The starting design is a nanobody modelled against a mostly helical patch on its target, a transcriptional regulator from Methylobacterium.

Nanobody sequence: QVQLVESGGGLVQAGGSLRLSCAASERISSLRLTGWFRQAPGKEREFVAAILRIGDATDYADSVKGRFTISRDNNKNTISLQMNSLKPEDTAVYYCAAIKNNEIPDSVEDFPHWGQGTQVTVSS

Target sequence: MGKASTHPVISKAIRYFGSQALMAKAIGSSQSAISRMLLLEIAVTAEVAVAIDRASSGAVPRWEIRPDLWDQPIRASAKYEVEAHA

In silico complex, binder last:
Amino acid sequence: MGKASTHPVISKAIRYFGSQALMAKAIGSSQSAISRMLLLEIAVTAEVAVAIDRASSGAVPRWEIRPDLWDQPIRASAKYEVEAHA
Amino acid sequence: QVQLVESGGGLVQAGGSLRLSCAASERISSLRLTGWFRQAPGKEREFVAAILRIGDATDYADSVKGRFTISRDNNKNTISLQMNSLKPEDTAVYYCAAIKNNEIPDSVEDFPHWGQGTQVTVSS
Repeated sequence: MGKASTHPVISKAIRYFGSQALMAKAIGSSQSAISRMLLLEIAVTAEVAVAIDRASSGAVPRWEIRPDLWDQPIRASAKYEVEAHA
Repeated sequence: QVQLVESGGGLVQAGGSLRLSCAASERISSLRLTGWFRQAPGKEREFVAAILRIGDATDYADSVKGRFTISRDNNKNTISLQMNSLKPEDTAVYYCAAIKNNEIPDSVEDFPHWGQGTQVTVSS
């Protein structure tokens, strides 16, 4: 039994939603797809990244999931921003 | 800290039903994930059911699917577990647990808030 690399942001999302089954229901996906994304077997699509961002209310934002597609929001003033959402 | 208090446990014959209730000291709208765990004597605590505030999505352990139903009641500010078709192997202390909206645990099933438990005994 060895350790496989896992997607750290998908792992955070699973912890946010409570389980792969709960995450699947929350974002309109399947438990199988979430498992494969976690194990780096498939990519997280842009549509799925947006779904995770929206369902988590930005706690797991799309720019963490797909930094190749979205820039982290620019900090104009930290005291006036609560969370970054796209 | 949110306080969780379970009630509704007791002794029931196999095939019977019980409804557990969990009262929270905060509005349950502040609890992102709530659930039930159980621990039989000499065994590790195990997951039973959870309900996510978002969409009221539910998840169940395989051993209870089709027999147990978790629900939220915002008016009573409670989380409930309806347990039907009870078996002797369901005998355990049942715990209510919760994760607040602003919490992300280090691992799944690592809930930061727990009740004291209620005993369920199913006689054959």

All structures and binding effects here are computed rather than measured. Numbering is sequential along each chain, and residues belong to the nanobody unless assigned to the target.

In CDR1, Arg32 rests against target Tyr16 and hydrogen-bonds to its backbone. In CDR2, Leu52 meets target Phe17, Ala57 and the Thr58 backbone engage target Lys25, and Asp59 hydrogen-bonds to target Ser19 while touching target Leu22. In CDR3, Ile104 lies across target Lys12, Arg15 and Tyr16, the Pro105 backbone hydrogen-bonds to target Arg15, and Val108 contacts target Ile14 and Arg15.

Q: What does A57I/D59M do to the starting design?

A: Predicted binding is greatly reduced, so the start remains the current lead. The mutant cannot be placed reliably. Losing the Asp59 hydrogen bond to target Ser19 is a plausible cause, but neither substitution is tested alone.

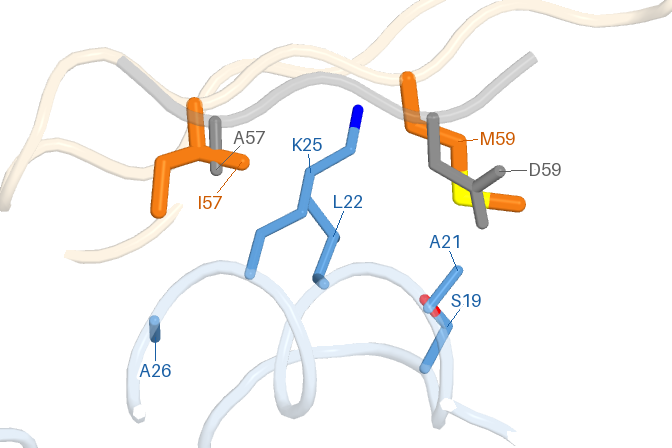
A57I/D59M near target Ser19, Leu22 and Lys25, with old side chains gray, new ones orange and target residues blue. Only one of the repeated predictions is pictured each time, with dashes for its possible hydrogen bonds; the description keeps to bonds found in a majority of the models.

Q: How does A57L fare?

A: Computed binding goes up, making this mutant the current lead. Leucine keeps alanine's contact with target Lys25 and also reaches target Ala26, probably burying more nonpolar helix surface.

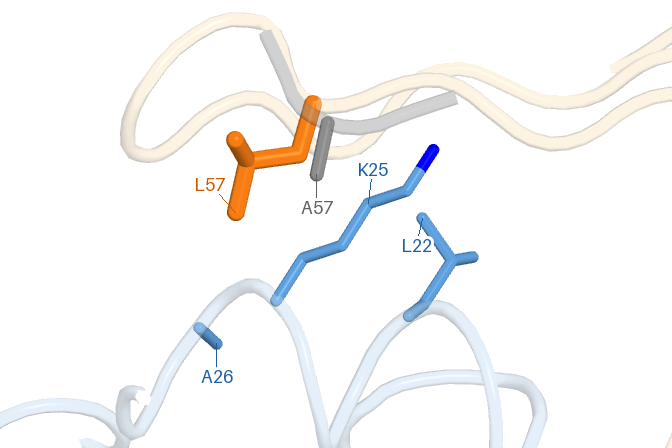
A57L beside target Leu22, Lys25 and Ala26.

Q: What follows from L33T/T58F/I104Y/P105Q?

A: The set is expected to reduce affinity sharply and is dropped. It alters peripheral Leu33, the packing residue Ile104, and both Thr58 and Pro105, whose backbones bond to the target. With no dependable structure, the cause is unresolved.

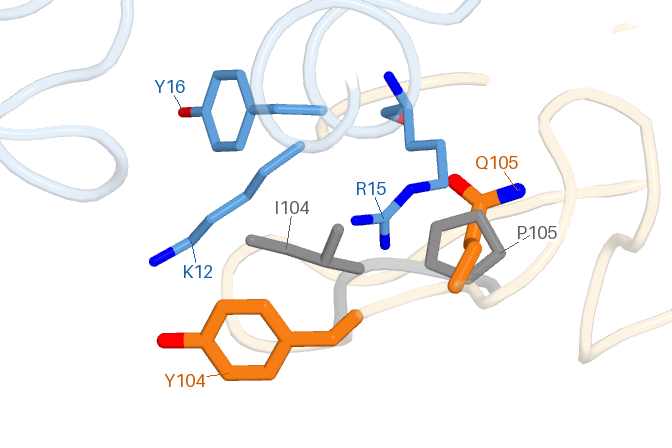
I104Y/P105Q superimposed on the earlier design's pose, near target Lys12, Arg15 and Tyr16.

Q: What is the effect of P105G/S107N in CDR3?

A: Computed binding goes down, and the current lead stands. Gly105 retains the backbone bond to target Arg15, which Asn107, like serine, only grazes. The contacts offer no explanation, though exchanging rigid proline for flexible glycine may loosen the loop.

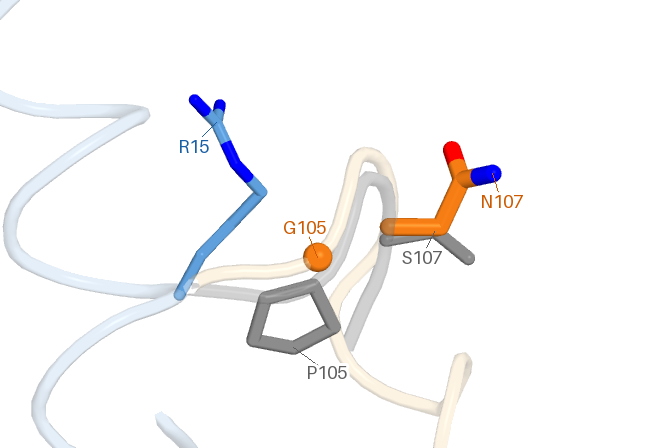
P105G/S107N beside target Arg15.

Q: And P105F/D106E?

A: This pair is predicted to diminish binding greatly and is not kept. Glu106 forms a salt bridge with target Arg15, which Asp106 hardly reaches, and the backbone bond at 105 survives. However, Ile104 loses contact with that arginine, suggesting that the new charge pair cannot offset a disturbed loop.

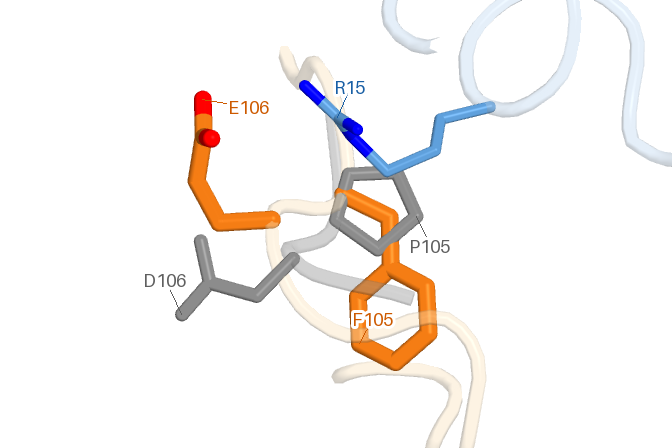
P105F/D106E beside target Arg15.

Q: What happens with R32T in CDR1?

A: Predicted binding is much reduced, so Arg32 stays. Threonine still touches and hydrogen-bonds to target Tyr16, but arginine's bond to that residue's backbone is gone. Arginine's long reach to the backbone seems to matter.

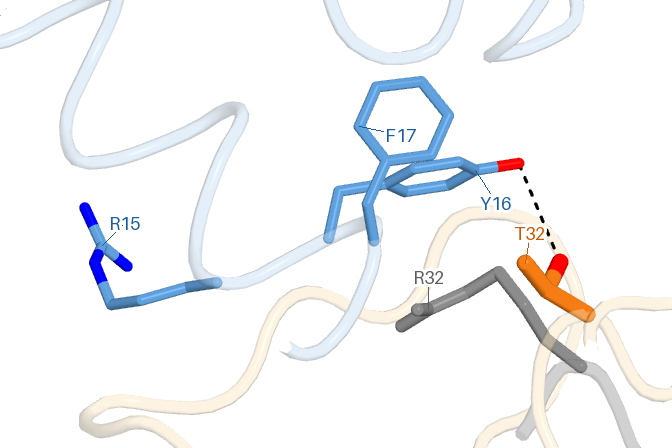
R32T with target Arg15, Tyr16 and Phe17.

Q: How does I54L/L57A/S107R/F111Y compare with the current lead?

A: It is expected to enhance affinity, and all four substitutions carry forward. Leu54 reaches target Ala55, where isoleucine has no lasting contact, and Val108 gains target Gly18. Reverting to Ala57 gives up target Ala26, while Arg107 stays marginal and Tyr111 stays off the interface. The new nonpolar contacts may explain the gain, but no substitution is isolated.

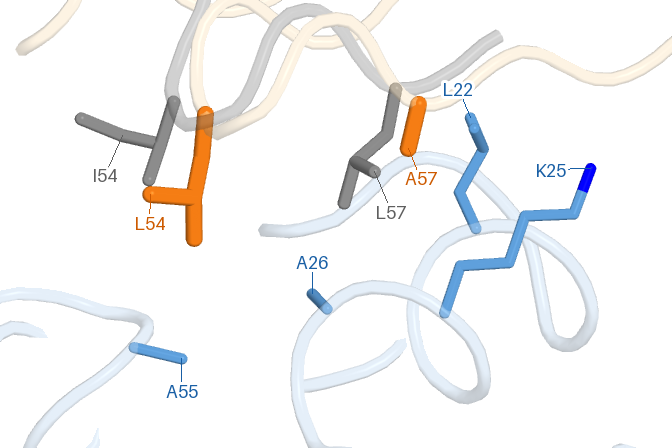
I54L/L57A among target Leu22, Lys25, Ala26 and Ala55.

Q: What does R32M/R107E do?

A: Computed binding goes down steeply, and the pair is discarded. Met32 lies against target Tyr16 but cannot donate arginine's hydrogen bond. Position 107 still only brushes target Arg15. Pro105 gains packing there, while Val108 loses target Ile14 and Gly18. Together with R32T, this points to the missing backbone bond as a likely cause.

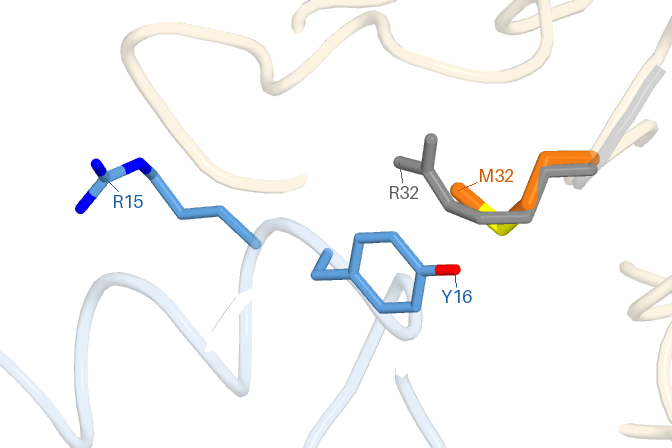
R32M beside target Arg15 and Tyr16.

Q: What about P112H in CDR3?

A: Predicted binding is essentially unchanged, and Pro112 is retained. Neither side chain holds a contact with the target. Elsewhere, Pro105 gains packing against target Arg15 and Val108 loses target Gly18, with no evident net effect.

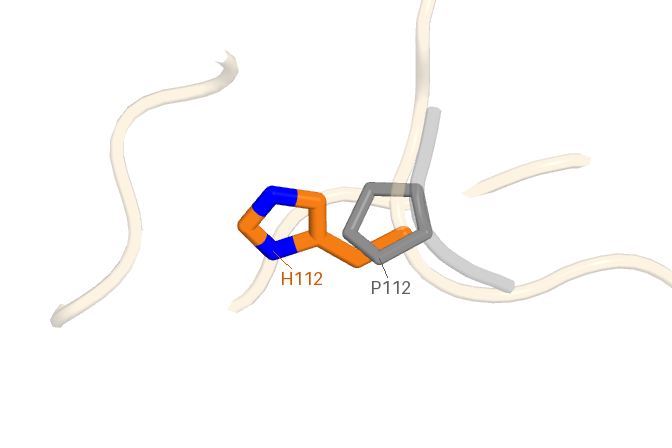
P112H, with no target residue near enough to draw.

Q: How does T58S/P105L/R107F/V108F turn out?

A: Expected affinity falls far below that of the current lead, which stays. The mutant's placement is too uncertain to read contacts from. Removing proline or enlarging Val108 could disrupt the fit around target Arg15, but that is conjecture.

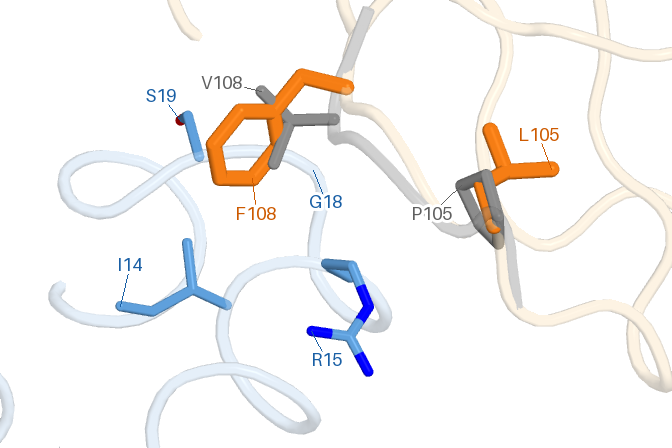
P105L/V108F with target Ile14, Arg15, Gly18 and Ser19.

Q: What does the charge reversal R107D do?

A: Computed binding holds about level, and Arg107 remains. Both residues merely skim target Arg15, so charge here appears unimportant. This strengthens the suspicion that R32M drives the predicted loss in R32M/R107E.

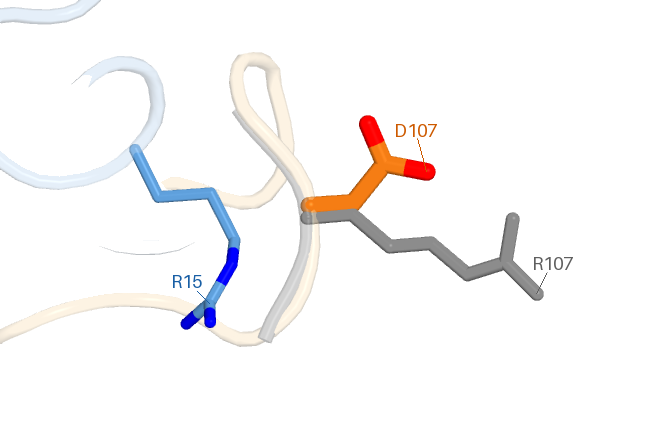
R107D beside target Arg15.

Q: What comes of G55L/E109Y?

A: The pair is predicted to boost binding, and this mutant becomes the current lead. Neither original residue engages the target steadily, whereas Leu55 in CDR2 lightly touches target Lys25 and Tyr109 in CDR3 brushes target Gly18 and Ser19. Leu54 gains target Ala26, though Val108 loses target Gly18. Broader coverage of the rim may help, with each substitution's share unknown.

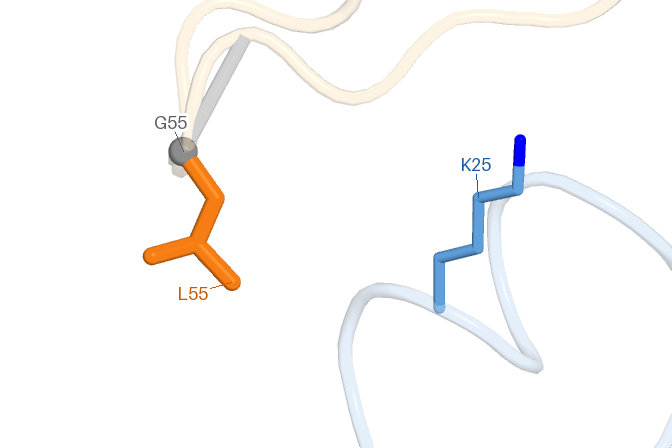
G55L beside target Lys25.

Q: What is the result of I104R/R107L/V108K/Y109F?

A: Predicted binding is severely reduced, and none of these is adopted. Positions 104, 108 and 109 lose their target contacts, Leu107 remains marginal, and Pro105 loses its bond to target Arg15. Positive charges replacing nonpolar side chains are plausibly repelled by target Lys12 and Arg15.

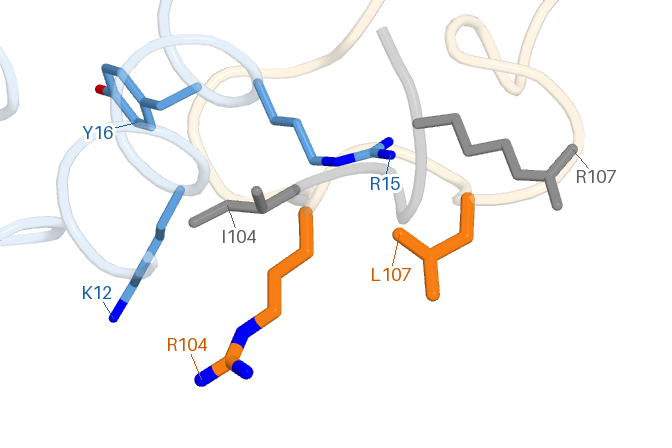
I104R/R107L near target Lys12, Arg15 and Tyr16.

Q: And T58D/I104D/P105R/D106M?

A: Computed binding goes far down, leaving the current lead in place. Asp58 adds a salt bridge to target Lys25, Met106 gains a backbone bond to target Arg15, and Asp59 picks up target Ala21. But Asp104 loses all of isoleucine's packing, and Arg105 keeps only the backbone bond. Mutants with either charge at 104 lose its contacts, suggesting a need for nonpolar shape.

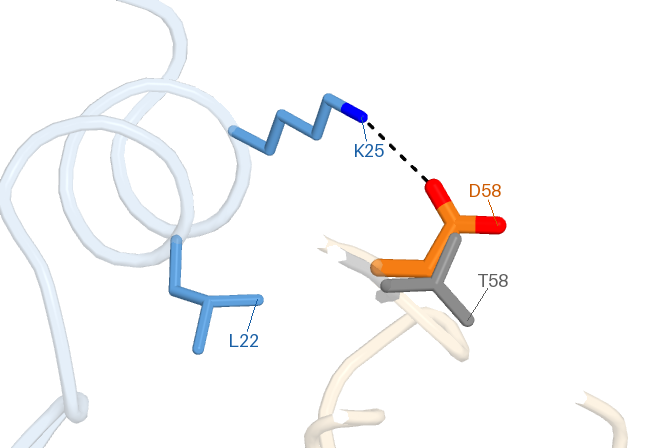
T58D beside target Leu22 and Lys25.

Q: How does R53K/A57L fare in CDR2?

A: Expected affinity is about the same, so the pair is not carried forward. Position 53 stays clear of the target. Leu57 again adds target Ala26 to its contact with target Lys25, but Leu54 now loses that alanine, so the leucines may compete for one surface.

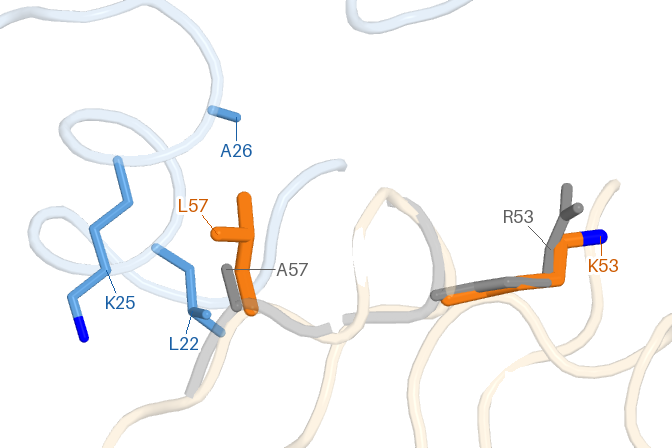
R53K/A57L with target Leu22, Lys25 and Ala26.

Q: What does L52T do?

A: It is predicted to diminish binding strongly, so Leu52 stays. The smaller, more polar threonine touches target Leu22 instead of target Phe17. Leu54 also loses target Ala26 and Ala55, and Ala57 loses target Lys25, suggesting that Leu52 seats much of CDR2.

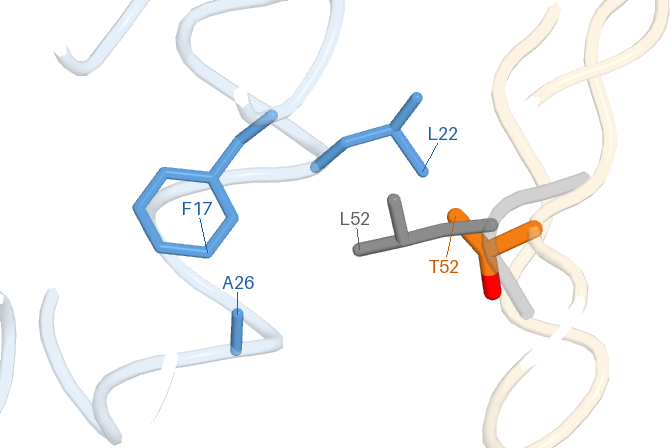
L52T among target Phe17, Leu22 and Ala26.

The best design overall carries I54L/G55L/S107R/E109Y/F111Y. Its predicted binding is greatly improved over the start, and its interface is modelled with confidence.

Final sequence: QVQLVESGGGLVQAGGSLRLSCAASERISSLRLTGWFRQAPGKEREFVAAILRLLDATDYADSVKGRFTISRDNNKNTISLQMNSLKPEDTAVYYCAAIKNNEIPDRVYDYPHWGQGTQVTVSS

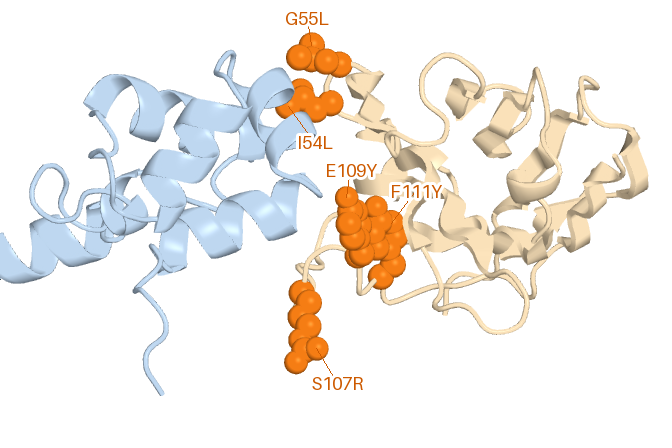
The final complex, with the target pale blue, the nanobody pale orange and side chains that differ from the start as orange spheres.

Against this target, the predictions favor a long hydrogen-bond donor, Arg32, reaching the backbone of target Tyr16, and a hydrophobic Leu52 against target Phe17. Single substitutions support both. Combined substitutions suggest keeping nonpolar Ile104 and Val108 and rigid Pro105 around target Arg15, and polar Asp59 at target Ser19. Thr58 holds target Lys25 through its backbone. A leucine at 54 or 57 appears sufficient to cover target Ala26, and Leu55 with Tyr109 suits the rim, while 107 and 112 tolerate the single changes tried.

The predictions disfavor shortening Arg32 or Leu52, replacing Pro105, placing charges at 104 or 108, and gaining salt bridges at the expense of existing packing.